Antibody Fv variants against a Mycolicibacterium DUF4878 domain-containing protein

Target, the DUF4878 domain-containing protein from Mycolicibacterium: MLIGRSHWSALIAMAGVLVACGPSGSSEDSPEHAVQRHIAAAKAGDVSALRSGTCGALAAMMQPRSDVEVRQEFASLYQAGPDVLSVDPESPGVKRTVTGHYTNATDLEISFTVEDRDGWKICEIRRGNGIFGPLPGPFEP

Starting Fv, numbered sequentially along each chain: VH: QVQLVQSGAEVKKPGASVKVSCKAFGYSSLGPYMHWVRQAPGQGLEWVGWINLNSGKTNYAQKFQGRVTMTRDTSISTAYMELSRLRSDDTAVYYCARSFLLYFPFVIWGQGTMVTVSS VL: DIQMTQSPSSVSASVGDRVTIACRASESIGKLLNWYQQRPGKAPQLLIYAASNLQSGVPSRFSGSGSGTDFTLTINSLQPEDFATYYCQQYQSDPRTFGGGTKLEIK

This is the structural model for those sequences.
Amino acid sequence: MLIGRSHWSALIAMAGVLVACGPSGSSEDSPEHAVQRHIAAAKAGDVSALRSGTCGALAAMMQPRSDVEVRQEFASLYQAGPDVLSVDPESPGVKRTVTGHYTNATDLEISFTVEDRDGWKICEIRRGNGIFGPLPGPFEP
Amino acid sequence: QVQLVQSGAEVKKPGASVKVSCKAFGYSSLGPYMHWVRQAPGQGLEWVGWINLNSGKTNYAQKFQGRVTMTRDTSISTAYMELSRLRSDDTAVYYCARSFLLYFPFVIWGQGTMVTVSS
Amino acid sequence: DIQMTQSPSSVSASVGDRVTIACRASESIGKLLNWYQQRPGKAPQLLIYAASNLQSGVPSRFSGSGSGTDFTLTINSLQPEDFATYYCQQYQSDPRTFGGGTKLEIK
Repeated sequence: MLIGRSHWSALIAMAGVLVACGPSGSSEDSPEHAVQRHIAAAKAGDVSALRSGTCGALAAMMQPRSDVEVRQEFASLYQAGPDVLSVDPESPGVKRTVTGHYTNATDLEISFTVEDRDGWKICEIRRGNGIFGPLPGPFEP
Repeated sequence: QVQLVQSGAEVKKPGASVKVSCKAFGYSSLGPYMHWVRQAPGQGLEWVGWINLNSGKTNYAQKFQGRVTMTRDTSISTAYMELSRLRSDDTAVYYCARSFLLYFPFVIWGQGTMVTVSS
Repeated sequence: DIQMTQSPSSVSASVGDRVTIACRASESIGKLLNWYQQRPGKAPQLLIYAASNLQSGVPSRFSGSGSGTDFTLTINSLQPEDFATYYCQQYQSDPRTFGGGTKLEIK
């Protein structure tokens, strides 16, 4: 009658082996998120994130540049904005345009071409003519 | 709409200097690089160098080192290129051109300034 | 310095023709090659950047290809406004350098 042994000694056996919860088709990423990451990486001087977040023509133009050159080139690019992002209305596809708008310069825009290449990445940055507002008066060319 | 408007044609004697201006209209400050490119009559394009309009930093093609000076006056949105000790083979149209970042294509060009060097 | 060799130096062609212009770099420039169009008496205008990417507003009859040292500009179904001089330009390093140009003339 004295055969009471506790079997609670196995507490460690299953040691919280976390099953990898990697569902296929991550839908939380978006064109807007890719641009937000890019702007944050530029402001932080995070060259690794800048390179990994780019594709196409932009990646080709960045690839031969040193990390110092990339950091310097992007360091001030987004200091004054954009403040608001909008995404083009488009059918389902792998190529989108994200437009950045500036709170204090409503006619100023920056455009990002983003593509889904195993995650949304920025393939192109455009500033239209890069300057907004009509040219001054009668001296326009 | 961005425009680059350059100063008028110049005629100079050998040994003189010339200073060409390039004024930006509609410029809002980002993308600070201004390039200068020249083209001799009937010939191709030759890069002279660049200036960073914010920092004043410059980089000149070796051919022009010691004879070219690029400057800017940010208060009037104007870049300048001065070429000294002129010789007849400096006769060319001189263009200013702007890139978005340093190693980006030249997307906006001035109309060009003819500089003629003759005795 | 990276030398850019462009051929042919001139082409005579008719409206509707297809034209191919070659550009060769003296060392590899990856895809960092631009094409510019220059009309008589005008400044150059960007057509293609990074070898194959059309600048905004450029008609789809223009295309670029190549990487490393050998590049091609192709113009399909020439239009009257395409008769101009075309320049390639490397932008991997300073000094930026241009090809000698290809003058495209109406036949």

All structures and outcomes here are computed rather than measured, so real binding may differ.

1. Problem: The starting Fv is the first incumbent, meaning the best design so far. What does VH Y103D, in CDR-H3, do to it? Solution: Predicted affinity falls sharply, and the incumbent stays. The tyrosine rests against target R65, whereas the aspartate variant cannot be placed on the target with confidence. An acid might seem a natural partner for arginine, but the result suggests that the broad ring offers packing that a short, charged side chain cannot replace.

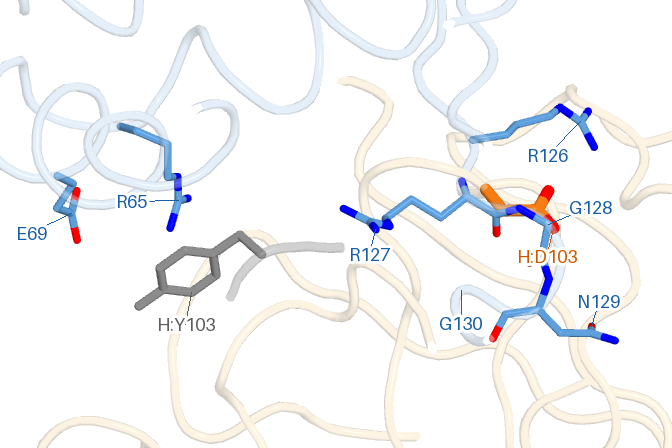
VH Y103D overlaid on the incumbent's pose near target R65, E69 and R126 to G130, with the old side chain in gray, the new one in orange and target residues in blue. The close-ups each come from a single predicted structure, whose polar contacts are dashed; the text goes by what most predictions agree on, which may be fewer bonds.

2. Problem: How does VL L54I, in CDR-L2, compare with the incumbent? Solution: Predicted affinity is essentially unchanged, and the mutation is not kept. Leucine only grazes target R126, and isoleucine makes no consistent contact. With so little of either side chain engaged, the difference in branching probably matters little.

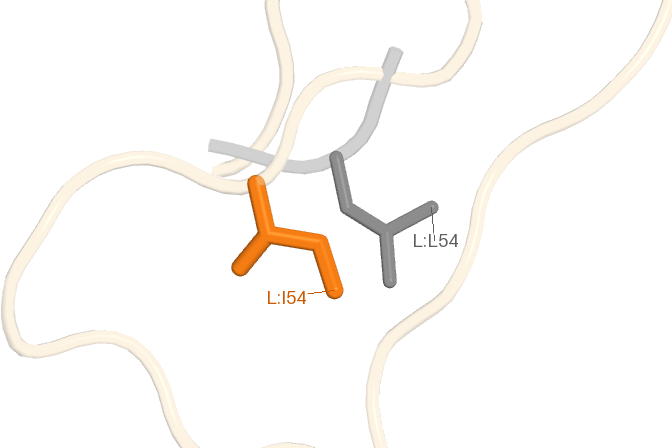
VL L54I, with no target residue close enough to be drawn.

3. Problem: What follows from VH F100Q, in CDR-H3? Solution: The mutation is computed to be strongly unfavorable, so phenylalanine stays. Its ring lies against target L77, I125 and R127, and with glutamine no reliable binding arrangement emerges. The target's leucine and isoleucine form a nonpolar patch, which a polar amide would be expected to cover poorly.

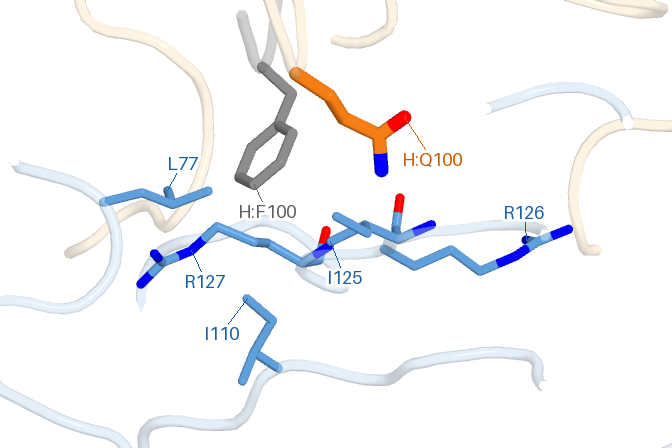
VH F100Q overlaid on the incumbent's pose, with target L77, I110, I125, R126 and R127.

4. Problem: How does the design respond to VH Y103N, which puts a neutral amide in CDR-H3? Solution: Predicted affinity falls a long way, and the incumbent holds. The tyrosine that packs against target R65 is gone, and the position of the Fv becomes uncertain. Since asparagine fares like aspartate, negative charge alone cannot explain trial 1. Loss of the ring is the likelier common cause.

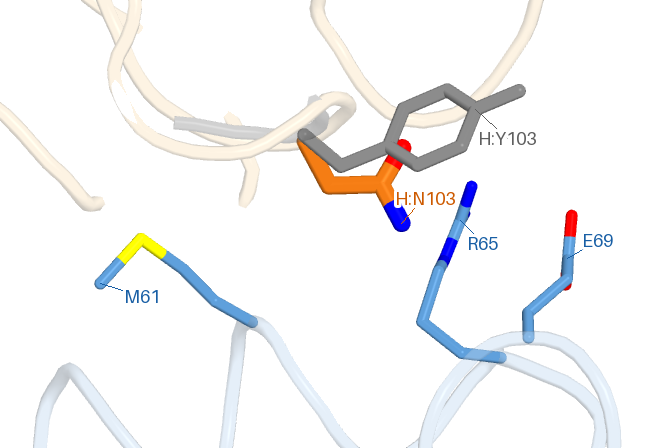
VH Y103N superposed on the incumbent's pose, beside target M61, R65 and E69.

5. Problem: What is the effect of VL Q55E, in CDR-L2? Solution: Predicted affinity rises greatly, and this variant becomes the incumbent. Glutamine only brushes target R126, and glutamate has no steady contact in this model. The Fv shifts, however, and VH L101 gains packing against target L77. Attraction between the new negative charge and nearby target R126 and R127 is plausible, though direct contacts at the mutated position do not explain the gain.

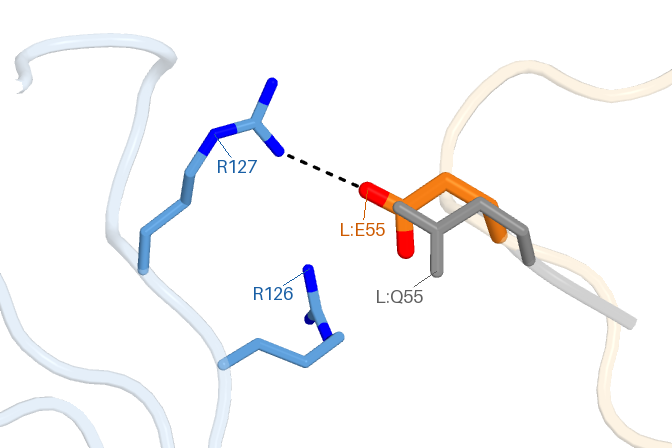
VL Q55E, shown with target R126 and R127.

6. Problem: With VL E55 carried forward, how does VH L102F in CDR-H3 fare? Solution: It is computed to be highly unfavorable and is dropped. The leucine hydrogen-bonds to target E73 through its backbone, while the phenylalanine variant has no dependable pose. Phenylalanine could in principle make the same bond, so its bulkier ring may instead disturb the loop shape that presents the backbone.

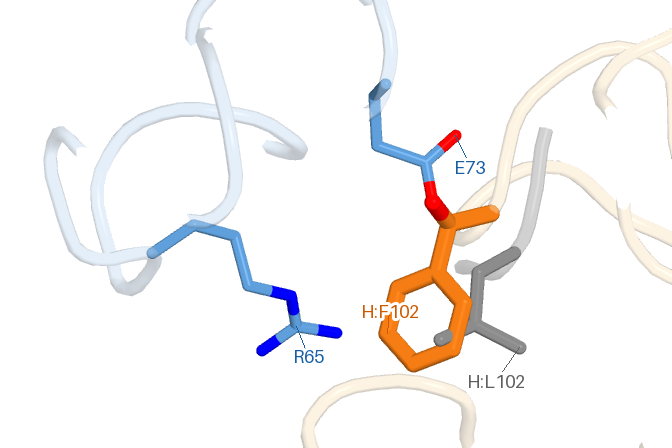
VH L102F, shown with target R65 and E73.

7. Problem: What happens with VL Y91R, in CDR-L3? Solution: There is a large fall in predicted affinity, and tyrosine is retained. Its ring sits against target M61, but with arginine the complex is no longer confidently modelled. Methionine pairs well with aromatic rings, and a charged group is probably costly to bury in the same place.

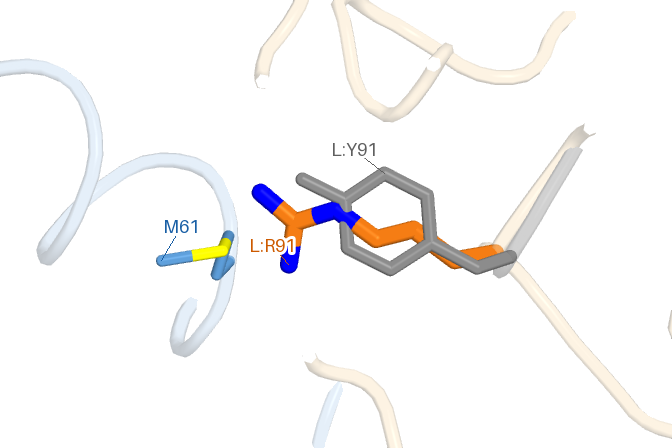
VL Y91R overlaid on the incumbent's pose, next to target M61.

8. Problem: Where does VH V107D, in CDR-H3, leave the design? Solution: Predicted affinity rises, and the mutation joins VL Q55E in a new incumbent. Valine makes only glancing contact with target F132, and aspartate finds no stable partner at this stage. The pose changes, and VH L30 loses its packing against target R127. These contacts do not account for the gain, although an acid near that arginine may improve the match of charges.

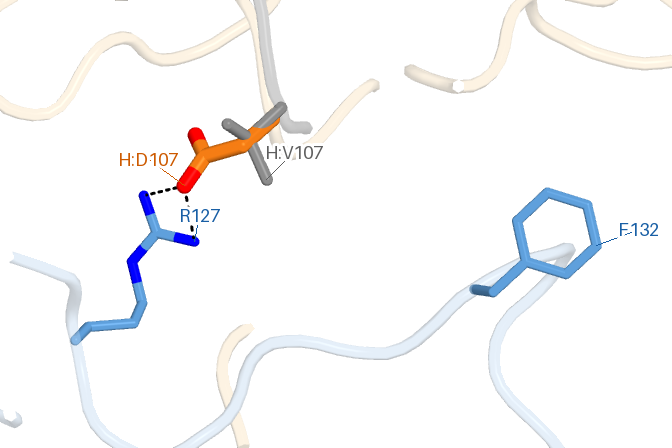
VH V107D, shown with target R127 and F132.

9. Problem: What does VL L32Q, in CDR-L1, do to predicted affinity? Solution: It falls steeply, so the incumbent stands. Leucine packs against target M61 and P64. Glutamine keeps both contacts and adds a hydrogen bond to the backbone of target A60. The Fv also moves, bringing VL Y49 onto target M61 and taking VH F100 off target R126. The added bond apparently fails to repay the cost of that shift or of placing an amide on a nonpolar surface.

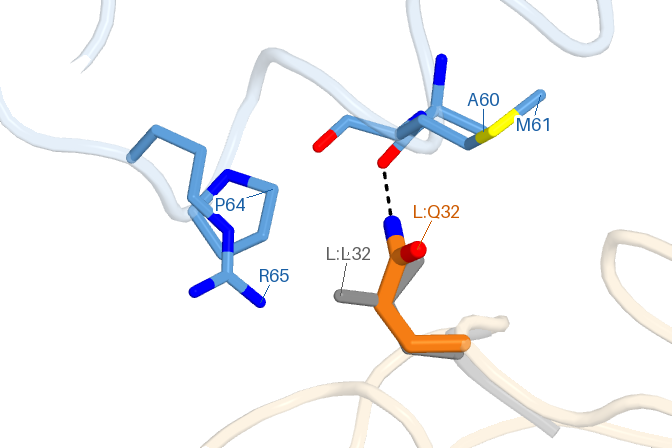
VL L32Q among target A60, M61, P64 and R65.

10. Problem: How does VH Y103P, in CDR-H3, compare? Solution: Proline is computed to be very unfavorable and is not adopted. The tyrosine's contact with target R65 gives way to a complex with no trustworthy pose. Proline restricts the backbone, which may add to the damage, but like aspartate and asparagine it also lacks an aromatic face.

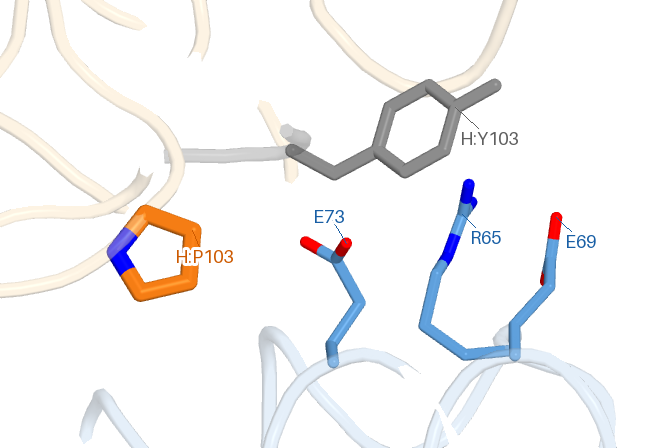
VH Y103P superposed on the incumbent's pose, with target R65, E69 and E73.

11. Problem: What comes of VL N53Y, in CDR-L2? Solution: Predicted affinity stays about level, and asparagine remains. In the incumbent it scarcely reaches target A57, whereas tyrosine lies against both G56 and A57 of the target. The extra contact brings no clear benefit, perhaps because these small residues bury little of the ring.

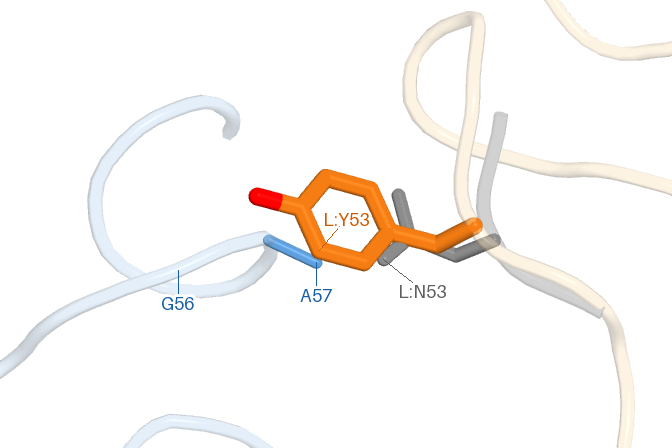
VL N53Y beside target G56 and A57.

12. Problem: What does VH Y103D do in an incumbent that carries VL E55 and VH D107? Solution: Predicted affinity again falls sharply, and the incumbent is unchanged. As in trial 1, tyrosine packs against target R65 and the aspartate variant cannot be positioned reliably. The gains made elsewhere do not appear to relieve the need for this ring.

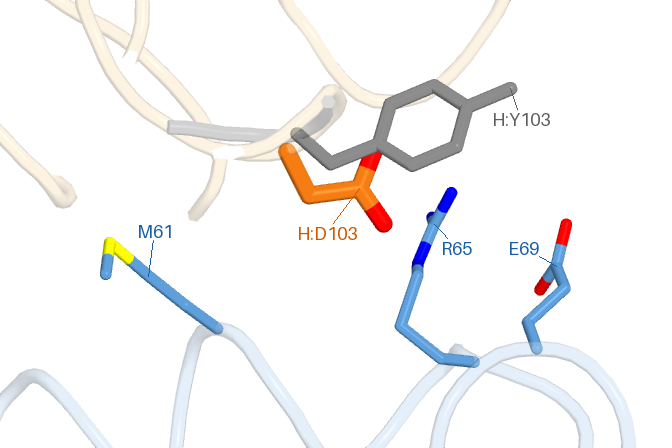
VH Y103D overlaid on the incumbent's pose, with target M61, R65 and E69.

13. Problem: How does the design take VL A50M, in CDR-L2? Solution: The change is computed to be unfavorable by a wide margin, and alanine is kept. Alanine sits against target A57, and methionine extends that contact to target A60 and M61. As the Fv shifts, VL Y91 gains a backbone hydrogen bond to target R65, but VH F100 leaves target R126 and R127, and VL L32 leaves target P64. The longer side chain seems to win local contact at the expense of the overall fit.

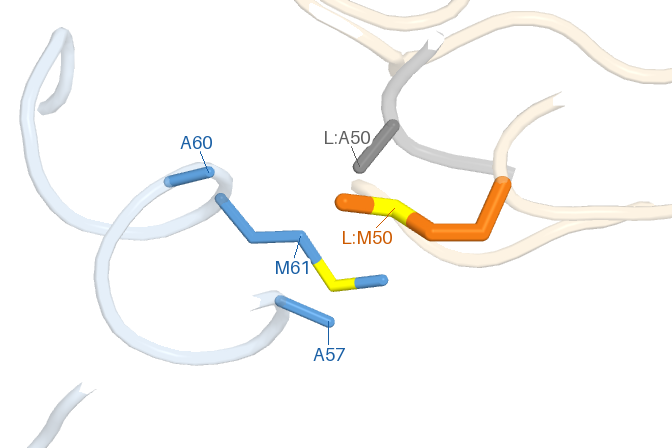
VL A50M, shown with target A57, A60 and M61.

14. Problem: What is the result of VH F100L, in CDR-H3? Solution: Predicted affinity rises, making this variant the incumbent. Phenylalanine contacts target L77, I110, I125, R126 and R127, of which leucine keeps L77, I125 and R127. In the adjusted pose, VH L30 and VH S99 gain backbone hydrogen bonds to target R127, and VL Y49 settles against target M61. Unlike the glutamine of trial 3, leucine remains nonpolar, and its smaller size may let neighbouring residues seat better.

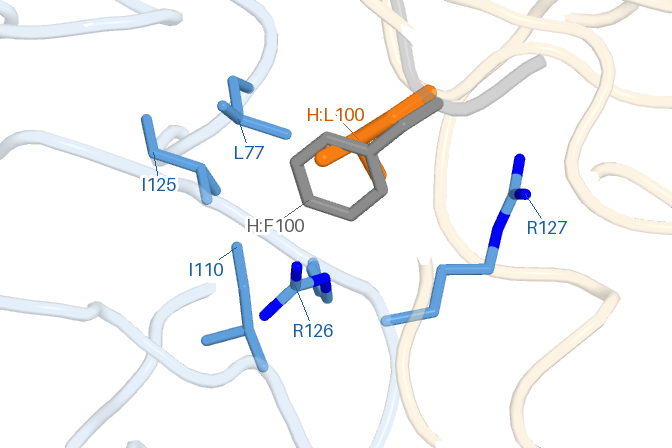
VH F100L among target L77, I110, I125, R126 and R127.

The best design overall combines VH F100L/V107D with VL Q55E. Its predicted affinity is far above that of the start, and its interface is modelled with confidence.

Final Fv: VH: QVQLVQSGAEVKKPGASVKVSCKAFGYSSLGPYMHWVRQAPGQGLEWVGWINLNSGKTNYAQKFQGRVTMTRDTSISTAYMELSRLRSDDTAVYYCARSLLLYFPFDIWGQGTMVTVSS VL: DIQMTQSPSSVSASVGDRVTIACRASESIGKLLNWYQQRPGKAPQLLIYAASNLESGVPSRFSGSGSGTDFTLTINSLQPEDFATYYCQQYQSDPRTFGGGTKLEIK

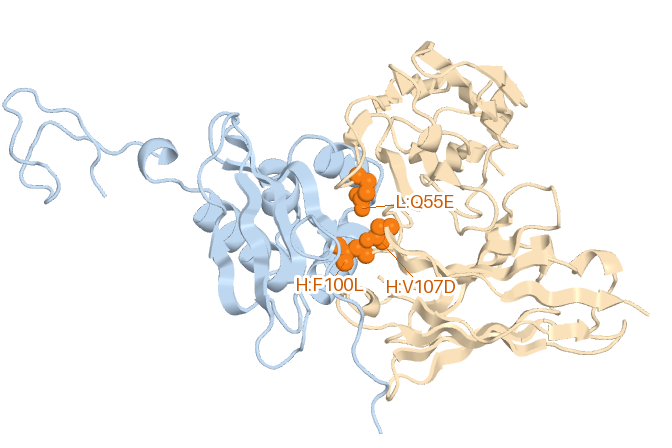
The whole final complex, with the target in pale blue, the binder in pale orange and the side chains of VH F100L/V107D and VL Q55E as orange spheres.

The predictions favor a nonpolar core built around CDR-H3. VH L100 covers target L77, I125 and R127, where leucine is preferred to phenylalanine, and VH L101 lies against target E73, F74 and L77. Target M61 is surrounded by VH F104 and by VL L32, Y49 and Y91. At VH 103, tyrosine against target R65 outranks every replacement tried. Hydrogen bonds reach target E73 from VH Y33 and the backbone of VH L102.

Beside this core, the predictions favor acids facing the target's adjacent arginines. In the final model, VL E55 forms a salt bridge with target R126 and VH D107 forms one with target R127, although neither is a steady contact when first introduced. VL 53 and 54 tolerate the mutations tried without benefit. The predictions argue against polar or charged replacements at VH 100, VL 32 and VL 91, against removing the aromatic ring at VH 103, and against extra bulk at VH 102 or VL 50.